Client: The target is a DUF1934 domain-containing protein from Holdemania: MISKPKQVRVVRTDLNTGQTECLCECACEVAGGNQLFYTETGPDRCPVRVEIQSQSITIQRQGEAVTTMFLVLHQRSVSRIQTEFGVFEIGNLTTLLEQTEDCWRVAYEIGEPGQPSDRFQIEWFFKEAEA

The starting binder is a nanobody: EVQVVESGGGLVQPGGSLRLSCAASGFTKGSVIGFMAWYRQAPGNQHERVAIISRSGSALYRDSVKGRFTISRDNAKNTGYLQMNSLKSEDTAVYYCATTTKSLPYGGLTFDYWGQGTQVTVSS

How does it sit?

Consultant: All structures and outcomes here are computed predictions, not experimental results. Numbering runs sequentially along each chain.

The binder's F35 in CDR1 and I52 and L60 in CDR2 cover a hydrophobic patch around target I81, F85 and F88, while framework R49 forms salt bridges with target E64 and E84. In CDR3, L104 nestles among target M69, I81, I90 and I110, Y106 reaches target L23, E40, R61 and I122, and L109 rests on target A65, I81 and T83.

Client: What do L60Y and Y61L in CDR2 do in the first round?

Consultant: They give a far poorer predicted binder. Y60 keeps leucine's contacts along target F85 to F88 and adds a hydrogen bond to the V87 backbone. Binder position 61 only grazes target F85 either way, and binder L104 loses target I110. These contacts don't explain so large a drop, and neither mutation can be blamed alone.

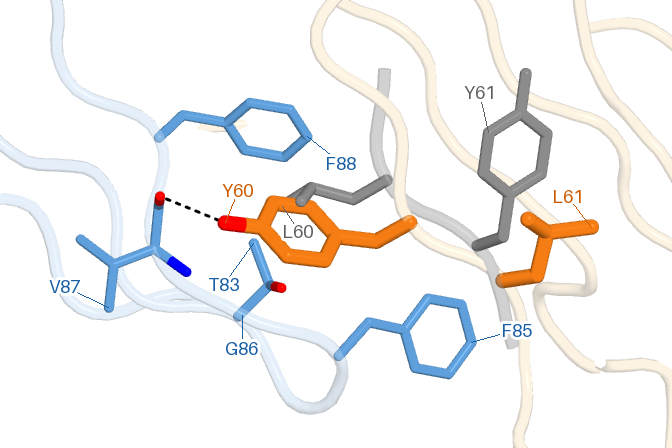
L60Y and Y61L beside target F85 to F88, with old side chains gray, new ones orange and target residues blue. Dashes in these pictures mark polar contacts in a single prediction; the text follows the consensus of the predictions, so the two can differ.

Client: What about P105G in CDR3?

Consultant: Predicted binding is about the same. Proline lies against target I59 and M69, whereas glycine makes only glancing contacts. The binder's Y106 and G107 gain hydrogen bonds to target E40 and R61 respectively, so a more flexible loop may compensate.

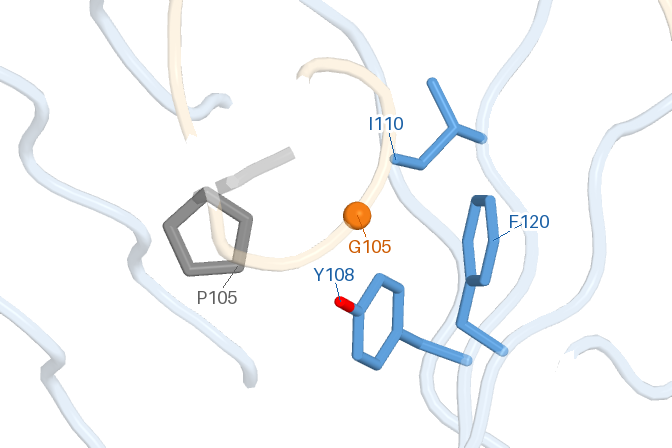
P105G near target Y108, I110 and F120, with the old binder laid onto the new pose.

Client: And P105I at the same position?

Consultant: It is neither a better nor a poorer predicted binder. Isoleucine keeps target M69 and trades I59 for S79, I90, N92 and I110. Binder L104 loses target M69 and I81, suggesting that hydrophobic contact is mostly redistributed.

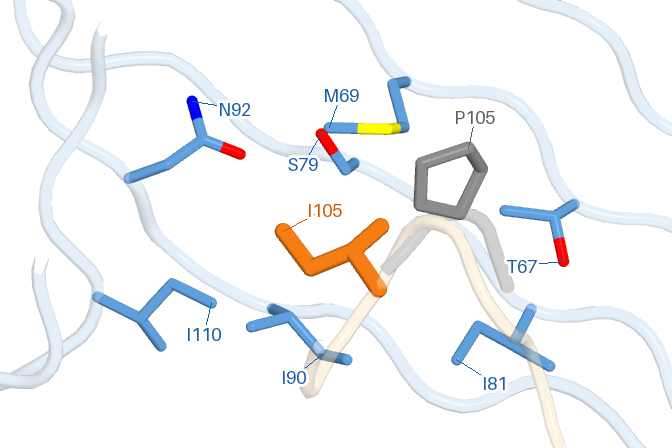
P105I among target M69, S79, I90, N92 and I110.

Client: How do R55K in CDR2 and S103I in CDR3 fare?

Consultant: They leave predicted binding essentially unchanged. Lysine preserves the positive charge and the salt bridge to target D118. Binder position 103 moves from target F120 to I110, while binder L104 exchanges that same I110 for target T67.

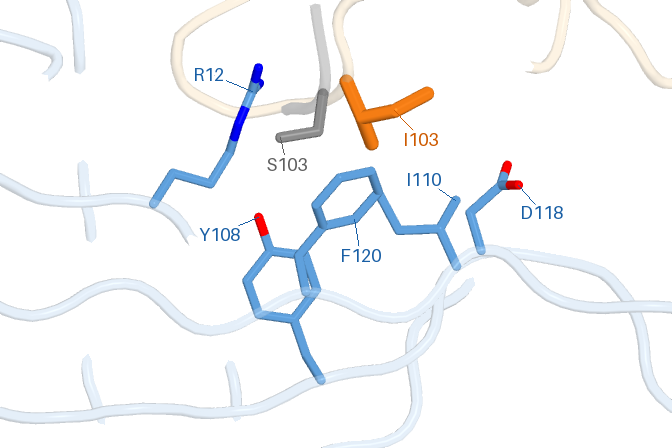
S103I near target I110, D118 and F120.

Client: What happens with S58Q in CDR2 and Y106R in CDR3?

Consultant: The result is a comparable predicted binder, in a shifted pose. Q58 keeps target F88 and adds a hydrogen bond to the E89 backbone. R106 gives up most of tyrosine's contacts and pairs with target E21, but sits near the positive target R61. Binder R49 also loses target E64, so gains and losses may cancel.

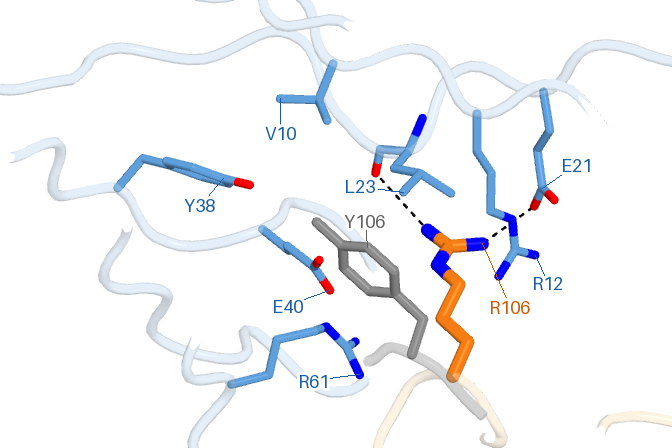
Y106R with target E21, L23, Y38, E40 and R61.

Client: And T110N, further along CDR3?

Consultant: Predicted binding holds level. Threonine skims target D44 and R61, and asparagine's amide makes a hydrogen bond to that arginine. Such a bond may do little more than replace one with water.

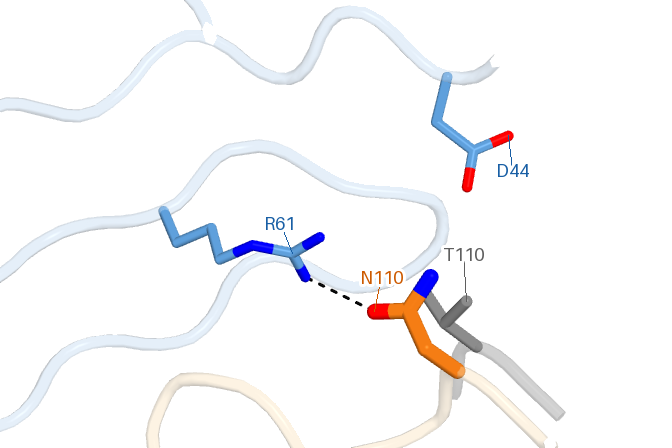
T110N beside target D44 and R61.

Client: What does the neighbouring L109N do?

Consultant: It makes a poorer predicted binder. Leucine fits against target A65, I81 and T83, while asparagine hardly engages the surface, which suggests this spot favors a nonpolar side chain. Binder R49 also loses its salt bridge to target E64, and binder Y106 its hydrogen bond to target Y38.

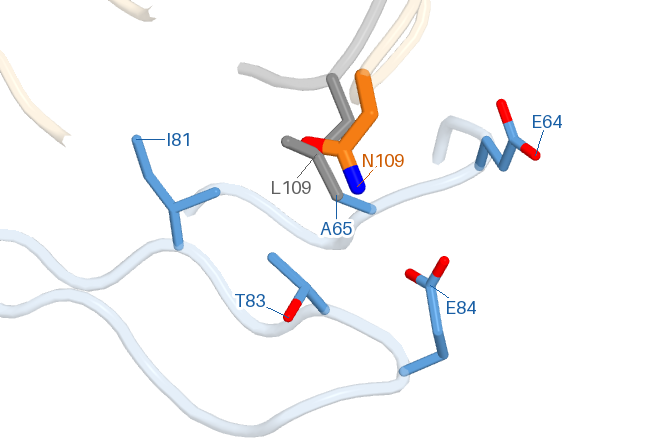
L109N near target A65, I81 and T83.

Client: How does P105T in CDR3 compare?

Consultant: As a predicted binder, it roughly ties with the start. Threonine swaps proline's contacts for target R12 and F120, hydrogen bonding to the arginine. The position appears to accept a small polar residue too.

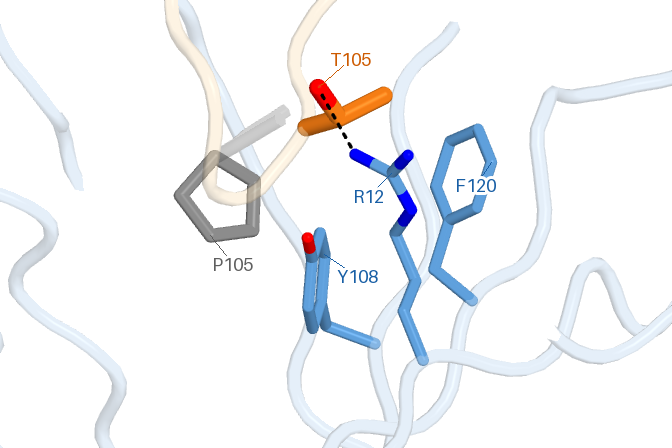
P105T near target R12, Y108 and F120, with the old binder laid onto the new pose.

Client: What if CDR3 takes L104F together with P105G?

Consultant: There is little change in predicted binding. Phenylalanine retains only target I110 from leucine's partners, and glycine sheds proline's contacts. A new salt bridge from binder K102 to target E21 and a hydrogen bond from binder Y106 to target E40 may offset that.

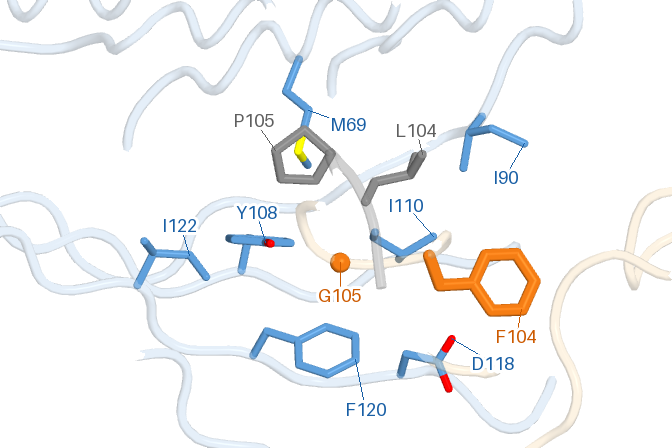
L104F and P105G among target M69, I90, Y108 and I110.

Client: And two acidic mutations in CDR3, Y106D and T110D?

Consultant: This round yields a similar predicted binder. D106 exchanges the ring's broad contacts for a salt bridge with target R12. D110 pairs with target R61 but lies near the negative target D44, which may blunt the benefit. The start remains the best design so far.

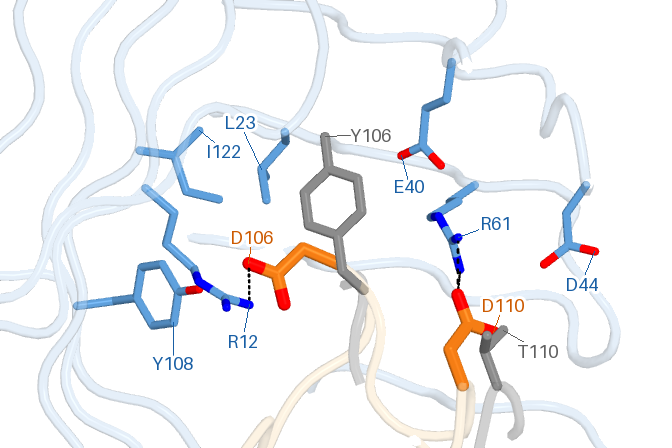
Y106D and T110D with target R12, D44 and R61.

Client: What about V32L in CDR1 with P105G in CDR3?

Consultant: That is a better predicted binder, and both mutations carry forward. Valine scarcely reaches target D118, whereas the longer leucine lies along P116, S117 and D118. Glycine again gives up proline's contacts, and CDR3 gains hydrogen bonds to target E40, T67 and Y108, though binder R55 loses its salt bridge. Since P105G alone is neutral, V32L probably matters, by itself or with the glycine.

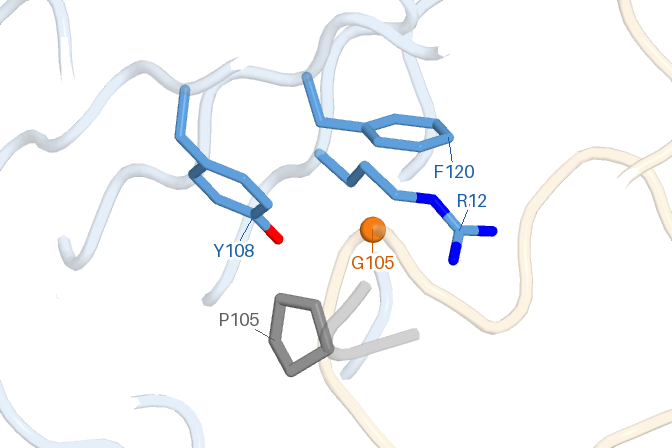
P105G near target R12, Y108 and F120, with the old binder laid onto the new pose.

Client: On that design, what do T100A and Y106D in CDR3 do?

Consultant: They produce a better predicted binder, now the best design so far. Binder position 100 has no stable target contact before or after. D106 keeps only target L23 from tyrosine's many partners, while binder K102 gains a salt bridge to target D14 and binder L104 reaches target T67. The loop may settle more favorably, but neither mutation is isolated.

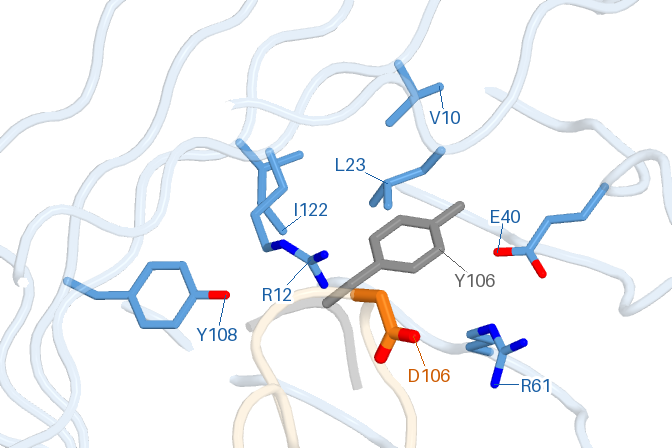
Y106D among target R12, L23, E40 and R61.

Client: How about Y61F in CDR2 with G105W in CDR3?

Consultant: A poorer predicted binder results, so neither is kept. Binder position 61 still only brushes target F85. Unlike glycine, tryptophan contacts a broad hydrophobic area including target V48, I59, M69 and W124. However, binder K102 loses target D14, and binder L104 loses its backbone hydrogen bond to target Y108. The bulk may displace the loop, though Y61F could contribute.

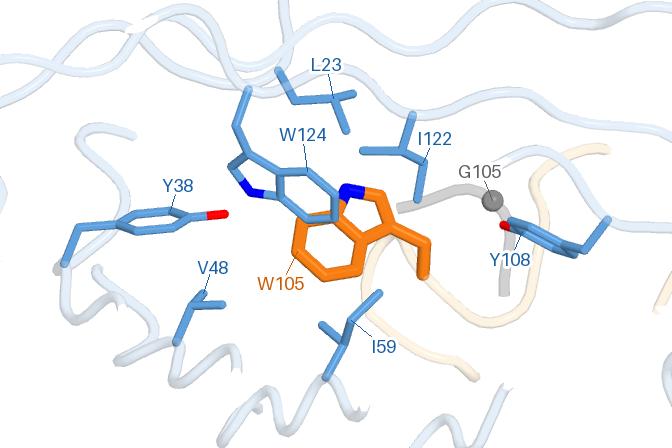
G105W among target L23, V48, I59, I122 and W124.

Client: What does S103V in CDR3 do alone?

Consultant: It gives a better predicted binder and is carried forward. Serine lightly touches target F120, and valine lightly touches I81, I110 and F120. Binder K102 gains a hydrogen bond to target Q19. Valine may suit these nonpolar surroundings or steady the loop, but such faint contacts leave the reason uncertain.

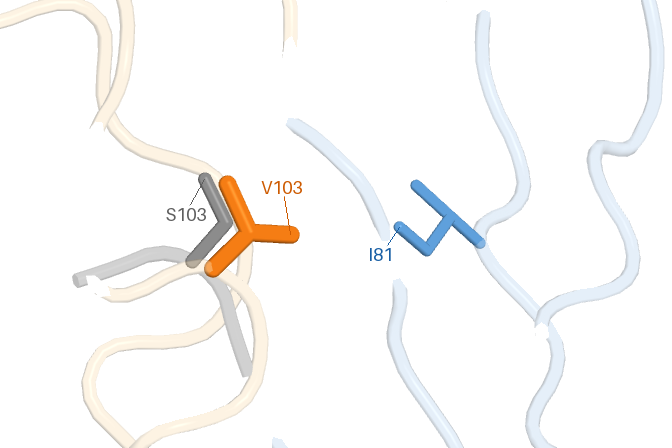
S103V near target I81.

Client: And S54I in CDR2 with D106W in CDR3?

Consultant: Against the best design so far, this is a poorer predicted binder. Binder position 54 contacts target F88 either way. W106 replaces aspartate's contact with target M69 by contacts with L23, I59, R61, I122 and W124, plus hydrogen bonds to E40 and R61. Meanwhile, binder K102 and G107 lose hydrogen bonds, and binder L109 loses target I81. The large ring may disturb its neighbours, although S54I cannot be excluded.

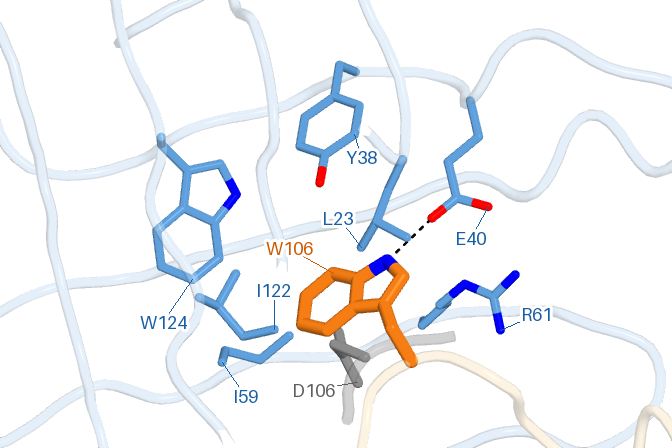
D106W among target L23, E40, I59, R61 and W124.

Client: Which design is best overall?

Consultant: The one carrying V32L, T100A, S103V, P105G and Y106D. It is a far better predicted binder than the start, with a confidently modelled interface: EVQVVESGGGLVQPGGSLRLSCAASGFTKGSLIGFMAWYRQAPGNQHERVAIISRSGSALYRDSVKGRFTISRDNAKNTGYLQMNSLKSEDTAVYYCATATKVLGDGGLTFDYWGQGTQVTVSS

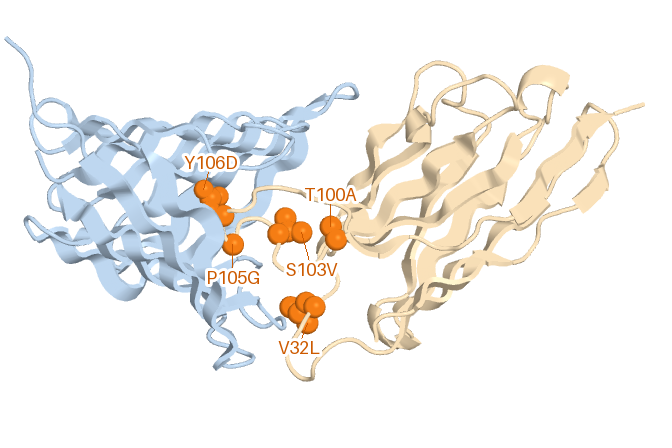
The final complex, with the target pale blue, the binder pale orange and the mutated side chains as orange spheres.

Client: What does this target want from a binder?

Consultant: The predictions favor hydrophobic cover of the target's I81, F85 and F88 patch by binder F35, I52 and L60, with positive R49 beside target E64 and E84. They also favor leucine at binder position 32, reaching target P116 to D118, and a nonpolar side chain at binder position 109.

Elsewhere in CDR3, the favored arrangement pairs K102 with target D14, places valine at 103 and sets L104 among target M69, I81, I90 and I110, though phenylalanine is tolerated there alongside glycine at 105. Binder positions 105 and 106 accept varied chemistry, with glycine and aspartate in the best design.

The predictions argue against L109N and against L60Y with Y61L. They also suggest caution with tryptophan at 105 or 106. Each appears only with a second mutation, but in both cases the ring gains contacts, neighbouring residues lose some of theirs, and the design is a poorer predicted binder.